A protein surface that mixes acidic side chains, nonpolar patches and exposed backbone poses a problem of chemical matching. Nonpolar groups gain from burial, but a carboxylate or peptide group that loses its water needs a new partner. The target here, a DUF4387 domain-containing protein from Pseudomonadota, presents such a surface to a nanobody. Every structure and outcome described reflects how a prediction model sees the interface, and none is a laboratory measurement.

The target sequence is: MTKLGDVVERIRSKNAGPFWITVDIFCGDLEVFNLVRNTVTIPLVLQLTKVPIEALKRFELEDLMVVKFSFHRQEIQGSRGDRDMHGAQIANLFLELNIKVLV

The starting nanobody is: QVQLVESGGGLVQAGGSLRLSCGASGTITNILVLGWYRQASGKQRELVASINFLGIKEYADSVKGRFTISRDNAKNTVYLQMNSLKPEDTAVYYCKAILIQSSRRVSYWGQGTQVTVSS

Structure prediction before any mutation:
């Protein structure tokens, strides 16, 4: 099966100020960006991460070929108390996403 | 290991049509995207049309309604039907394939075929 991490150039998480974690999907090519923007949707990410909709924002940065998701730390349910582990955990979910099954 | 060969270019009068073909040879697995780019003299290469493994097609605004991309999976061939050609469509047209090989994305390019549209 085809994992998102194999398709895109890079997936990276980082803190965005004190309350947000971002996951940037660097697509690397316009065609891959168009594939990702059409397949990695808000409903999909809500199902993948099990966060409430109010905890999630999605952005498309076409000039950079990046699809970005921002997660509000206080709205993310469950798991660990370590903020760095929460970011790595979310990024790993994206890396392992099987894009052929989702469509 | 993958080689892409374009054909079907040439000289055509404005308003005419051409059909470009791109044949792929070598080991072809896990195709993500097949596409066409063009490069006019002195300009940067630009995406013209693409088709991904889901069958979703994308077109540059300048060619929408005039160009149609399609593929024949049995022949590992992608086509570009170019109708209502204009002098500004004059360029070298390149085929591109994006594949997954060894769990990594890899891109291959053809050598290009010249399309010249005279007024």
């Amino acid at each position: 099966m085809t994992k998102l991490g194999d398709v895109v150039e890079r997936i990276r998480s980082k803190n965005a100020g004190p309350f947000w974690i971002t996951v940037d999907i660097f697509c690397g090519d316009l065609e891959v960006f168009n594939l990702v923007r059409n397949t990695v949707t808000i409903p999909l990410v809500l199902q993948l991460t099990k966060v409430p909709i109010e905890a999630l924002k999605r952005f498309e940065l076409e000039d950079l070929m990046v699809v970005k998701f921002s997660f509000h730390r206080q709205e993310i349910q469950g798991s660990r108390g370590d903020r760095d582990m929460h970011g790595a955990q979310i990024a790993n979910l994206f890396l392992e996403l099987n894009i052929k099954v989702l469509v | 290991q993958v080689q892409l060969v374009e054909s079907g270019g040439g000289l055509v009068q404005a308003g005419g049509s051409l059909r470009l073909s791109c044949g792929a040879s070598g080991t072809i697995t896990n195709i993500l995207v097949l596409g066409w780019y063009r490069q006019a003299s002195g300009k940067q290469r630009e995406l013209v049309a693409s088709i991904n493994f889901l069958g979703i097609k994308e077109y540059a605004d300048s060619v929408k309604g005039r160009f149609t991309i399609s593929r024949d999976n049995a022949k590992n061939t992608v086509y570009l039907q170019m109708n209502s050609l204009k002098p500004e469509d004059t360029a070298v047209y390149y085929c591109k394939a994006i594949l997954i090989q060894s769990s990594r994305r890899v891109s291959y390019w053809g050598q290009g075929t010249q399309v010249t549209v005279s007024s």

Numbering is sequential along each chain and follows no antibody scheme. Target residues are always marked as such, and all others belong to the nanobody. Each variant is built on the reference, the best design so far, and compared with it.

At the start, L32 and V33 in CDR1 rest on target V7 and E31, respectively, and framework Y37 hydrogen-bonds to target E31. CDR2 lies along the target helix bearing L35 and N38 and reaches the target's C-terminal tail. In CDR3, K96 pairs with target D29 and E31, while I100 and R105 lie against target D6 and V7.

The first variant, F53D in CDR2, scores below the reference. The phenylalanine lies against target L35, I99 and K100. Aspartate trades that packing for a salt bridge to target K100, and the bridge from R105 to target D29 disappears. A carboxylate is costly to strip of water, and the new ion pair probably fails to repay that cost in these largely nonpolar surroundings.

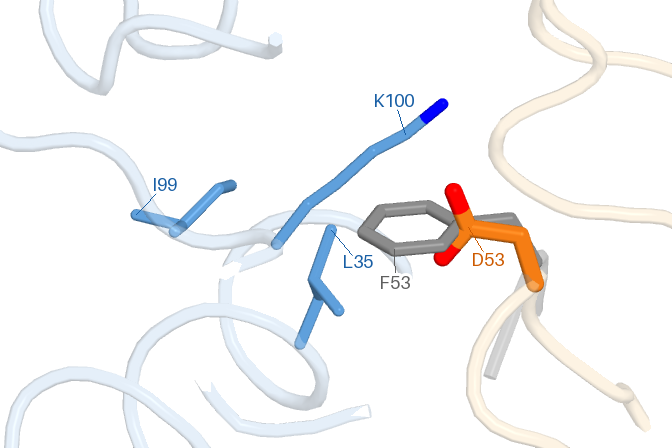
F53D is shown near target L35, I99 and K100, with the old side chain gray, the new one orange and target residues blue. Dashes in these pictures mark polar contacts in a single prediction; the text follows the consensus of the predictions, so the two can differ.

G55L, also in CDR2, leaves the ranking about where it was. Neither glycine nor leucine makes lasting contact with the target, so the added bulk has nothing to cover. The salt bridge between R105 and target D29 is lost again, which suggests that it matters little by itself.

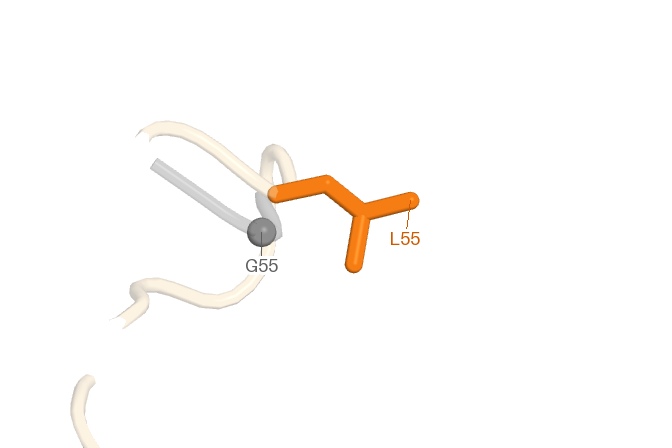
G55L is shown with no target residue near enough to draw.

With L54N, predicted affinity is essentially unchanged. Leucine contacts target V103, whereas asparagine only grazes target T39, and E58 gains a hydrogen bond to target N38. The polar gain may offset the nonpolar loss, or both may be minor. The starting design remains the reference.

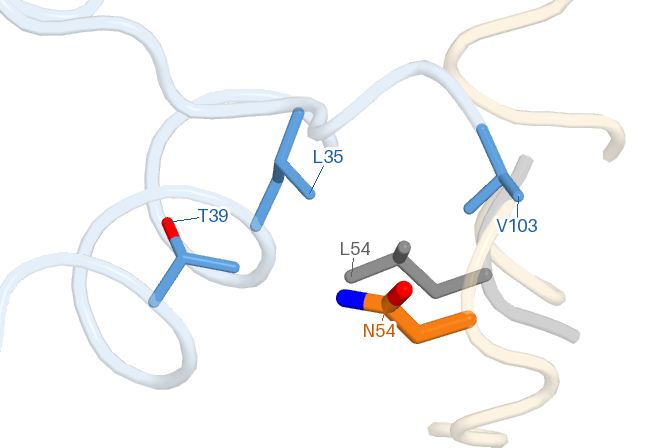
L54N is shown with target L35, T39 and V103.

R105K in CDR3 underperforms in silico. Arginine makes a main-chain hydrogen bond with target D6, bonds to the backbone of target V7 and C27, packs against target V7 and V32, and pairs with target D29. Lysine keeps only the links to target C27 and D29, though E58 again bonds to target N38. Since the charge is conserved, the likely difference is arginine's flat guanidinium group, which can donate hydrogen bonds in several directions at once.

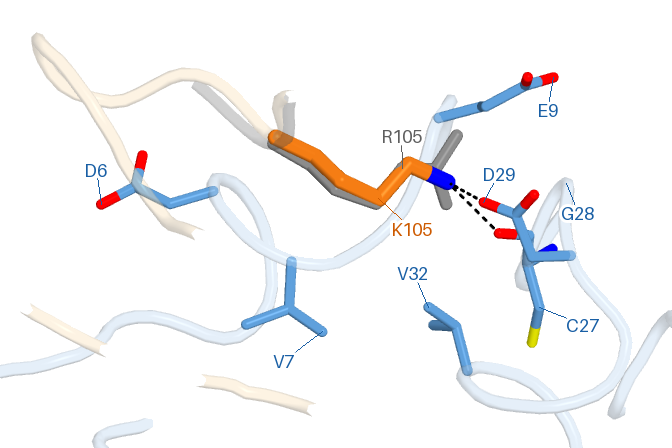
R105K is shown among target D6, V7, E9, C27, G28, D29 and V32.

The calculation favors V33F in CDR1, which becomes the reference. Both side chains lie against target E31, so the informative changes are elsewhere. I31 now packs against target L102 and forms a main-chain hydrogen bond with it, and L32 reaches target V101. Meanwhile, framework Y37 and L47 give up their packing on the target's L30–E31 segment. The larger ring appears to reseat the nanobody so that CDR1 engages the tail.

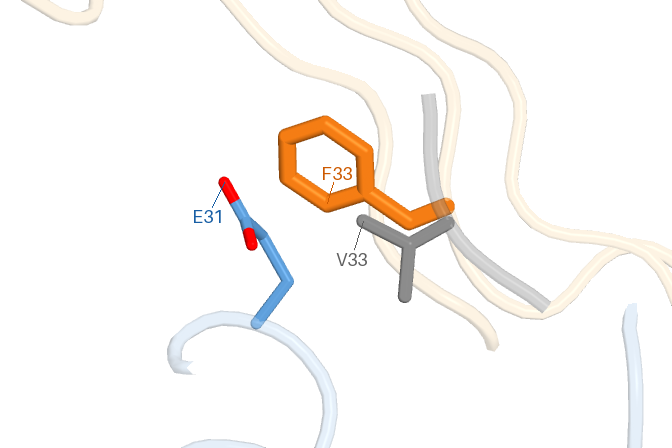
V33F is shown beside target E31.

The CDR3 pair I100L+S103R scores below this new reference. Isoleucine touches target T2, D6 and V7, but leucine, branched farther from the backbone, loses target V7. Arginine turns the serine's marginal contact with target D6 into packing and a salt bridge. The added ion pair does not ensure a better design, although the two mutations cannot be judged separately.

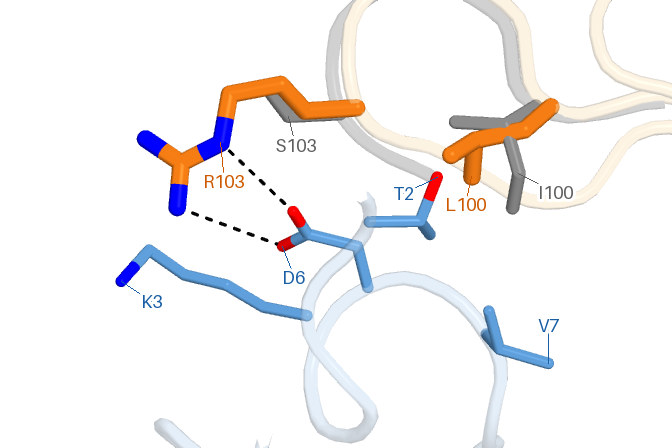
I100L+S103R is shown with target T2, K3, D6 and V7.

For R104P in CDR3, predicted affinity is far lower. The arginine only brushes target D6, yet with proline the model cannot place the nanobody reliably. Proline restricts backbone rotation and lacks an amide hydrogen, so it may distort the loop that presents the neighboring R105.

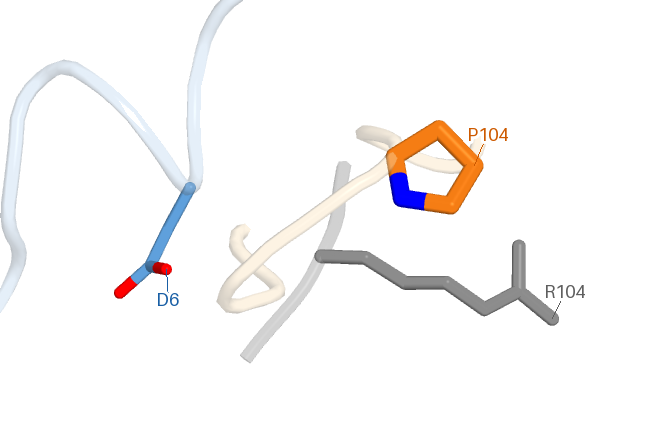
R104P is laid onto the reference pose near target D6.

R105K, now made in the F33 background, is strongly disfavored by the calculation. The arginine in this reference has no salt bridge to target D29, but still bonds to the backbone of target D6, V7 and C27 and packs against target V7 and V32. The lysine variant yields no trustworthy pose, which supports the inference that shape and hydrogen bonding matter here beyond charge.

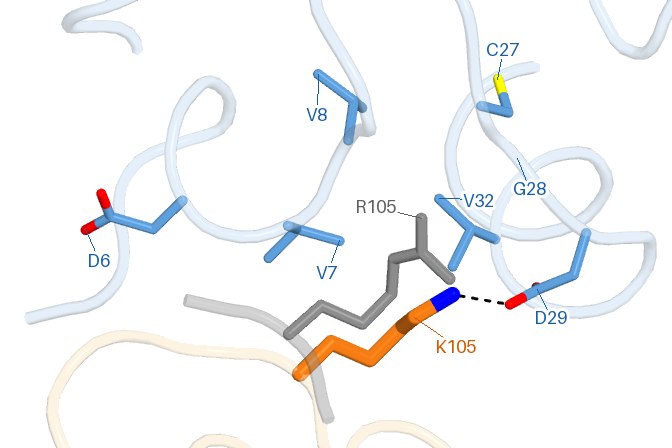
R105K is shown with target D6, V7, V8, C27, G28, D29 and V32.

K57I+S103A outperforms the reference in silico, and both mutations are carried forward. Position 57 in CDR2 makes no persistent target contact with either side chain, and position 103 stays at the fringe of target D6. L32 loses target V101, framework R71 loses its packing on target L102, and K96 loses its salt bridge to target E31. These contacts do not explain the gain, and neither mutation can be credited alone.

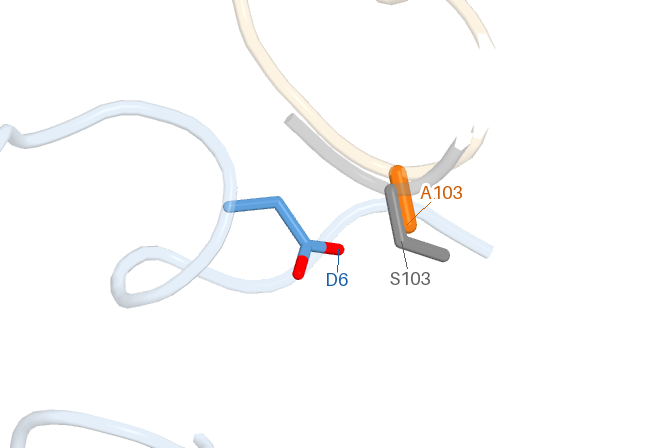
S103A is shown beside target D6.

A103G scores far below the updated reference. Glycine, like alanine, scarcely reaches target D6, and K96 even regains its bridge to target E31, so the contacts offer no explanation. Glycine's extra backbone freedom may make it harder for CDR3 to hold its shape.

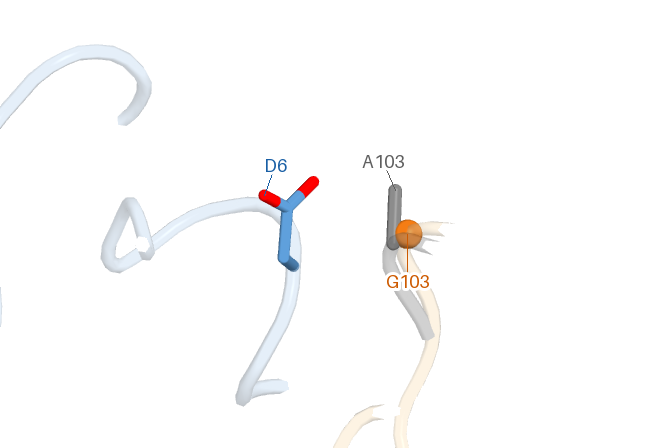
A103G is shown beside target D6.

Predicted affinity is also much lower for T29L+N30V in CDR1. Threonine's faint contact with target L102 vanishes with leucine. N30 packs against target V101 and makes a main-chain hydrogen bond with target L102, whereas valine only skims target T2 and V101. I31 also loses its hold on target L102, and I100 loses target T2. New contacts from F53 to target K100 and from K96 to target E31 do not compensate. The likely cause is the broken backbone pairing with the tail, though the mutations are not separated.

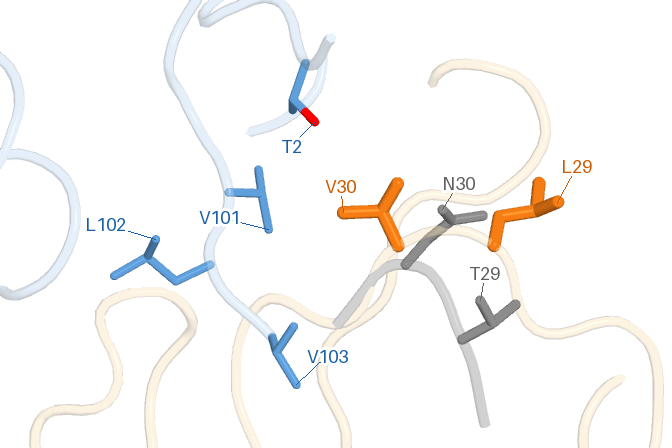
T29L+N30V is shown with target T2, V101, L102 and V103.

I51F, at the base of CDR2, is disfavored by the calculation. Its own slight contact merely shifts from target L102 to target V103. Nearby, F53 gains packing against target E31, V32 and V101, but N30 and I31 lose their main-chain bonds to target L102, and I31 its packing there. The ring may displace the tail, and the extra packing elsewhere seems a poor exchange.

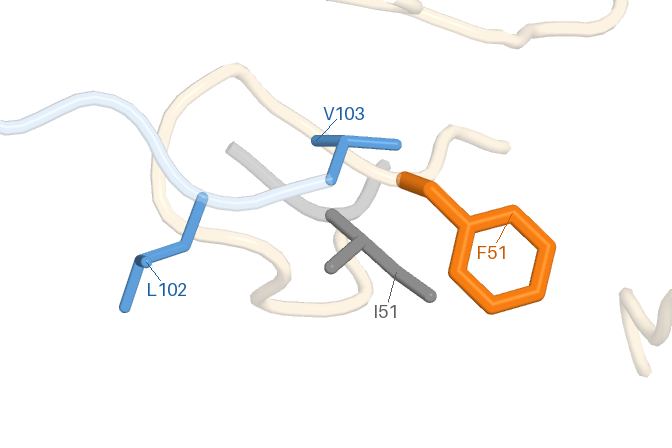
I51F is shown with target L102 and V103.

R104P, repeated in the present reference, again underperforms by a wide margin in silico. The arginine still has only a glancing contact with target D6, and the proline variant again has no dependable pose. A residue can evidently matter while touching little, probably through the loop conformation it permits.

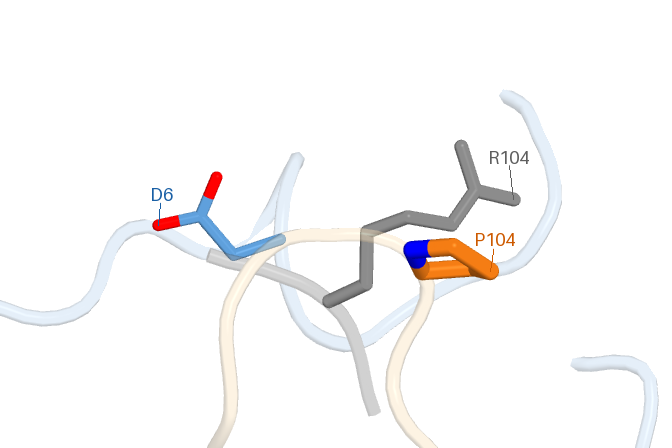
R104P is superimposed on the current reference pose beside target D6.

F33Y scores far below the reference. Phenylalanine rests against target E31, but adding a hydroxyl leaves the model without a credible complex. Although tyrosine can hydrogen-bond to glutamate in principle, this spot may lack the room or geometry for a polar group at the tip of the ring.

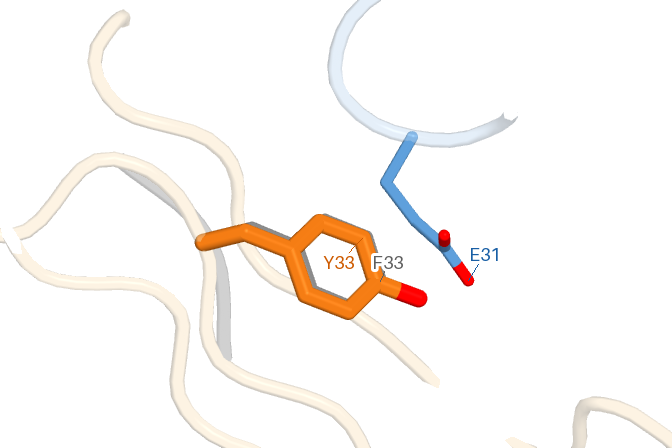
F33Y is shown beside target E31.

T29F scores about level with the reference and is not retained. Both residues make only slight contact with target L102. Tolerance of a large nonpolar group here hints that N30V was the more damaging member of the earlier pair, though it does not prove it.

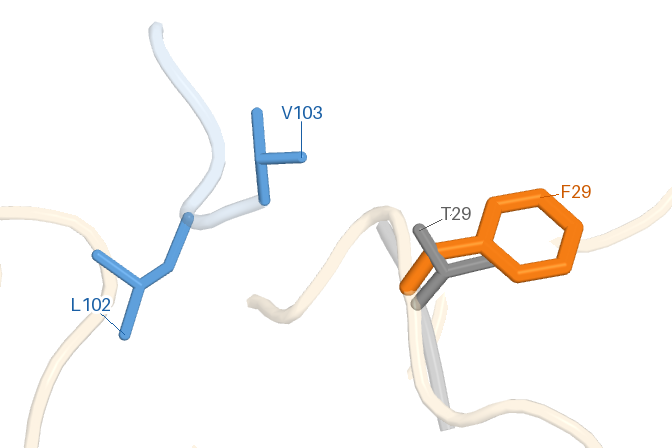
T29F is shown with target L102 and V103.

With F53S, predicted affinity is higher, and the mutation is kept. In this reference the phenylalanine packs only against target L35. Serine instead hydrogen-bonds to the backbone of target K100 and contacts target V101, while L54 settles against target L35 and N38, and I56 against target N38. Removing the ring seems to let CDR2 lie closer to the helix. Unlike the aspartate tried in the starting design, serine brings no charge and can donate a hydrogen bond.

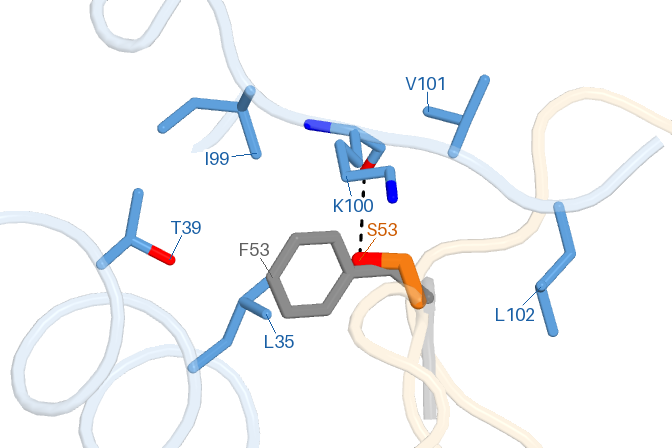
F53S is shown with target L35, T39, I99, K100, V101 and L102.

The best design overall is V33F+F53S+K57I+S103A, which scores far above the start and has a confidently predicted interface.

Its sequence is: QVQLVESGGGLVQAGGSLRLSCGASGTITNILFLGWYRQASGKQRELVASINSLGIIEYADSVKGRFTISRDNAKNTVYLQMNSLKPEDTAVYYCKAILIQSARRVSYWGQGTQVTVSS

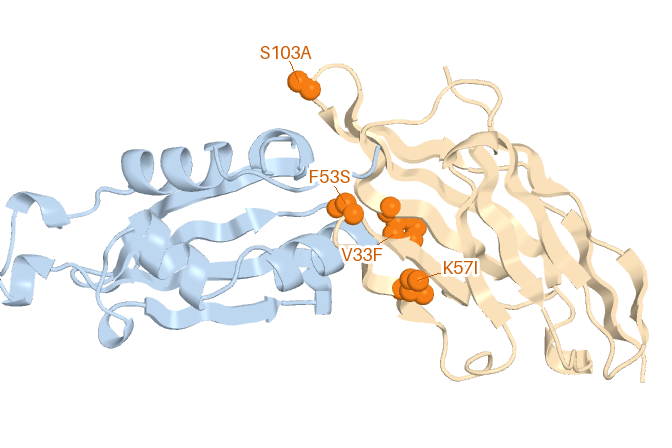
The final complex is shown with the target pale blue, the nanobody pale orange and the side chains that differ from the start as orange spheres.

The predictions favor a binder that satisfies this target's exposed backbone and packs closely around it. At the tail, they favor N30 and I31 paired with the main chain of target L102, and a small, neutral hydrogen-bond donor at position 53 for target K100. On the opposite side of the site, they favor arginine at 105, which in the final model bonds to the backbone of target D6, V7, C27 and G28. Phenylalanine is the preferred residue tested at 33, against target E31. Nonpolar L32, L54, I56 and I100 cover target V7, L35 and N38, while Y37 and K96 supply partners for target E31 and D29, and R71 bonds to the backbone of target V103.

The calculations disfavor lysine at 105, tyrosine at 33, aspartate at 53, phenylalanine at 51, and glycine at 103 or proline at 104 in CDR3. They tolerate the single substitutions tried at 29, 54 and 55. Overall, they favor preserving backbone pairing and loop shape over adding salt bridges.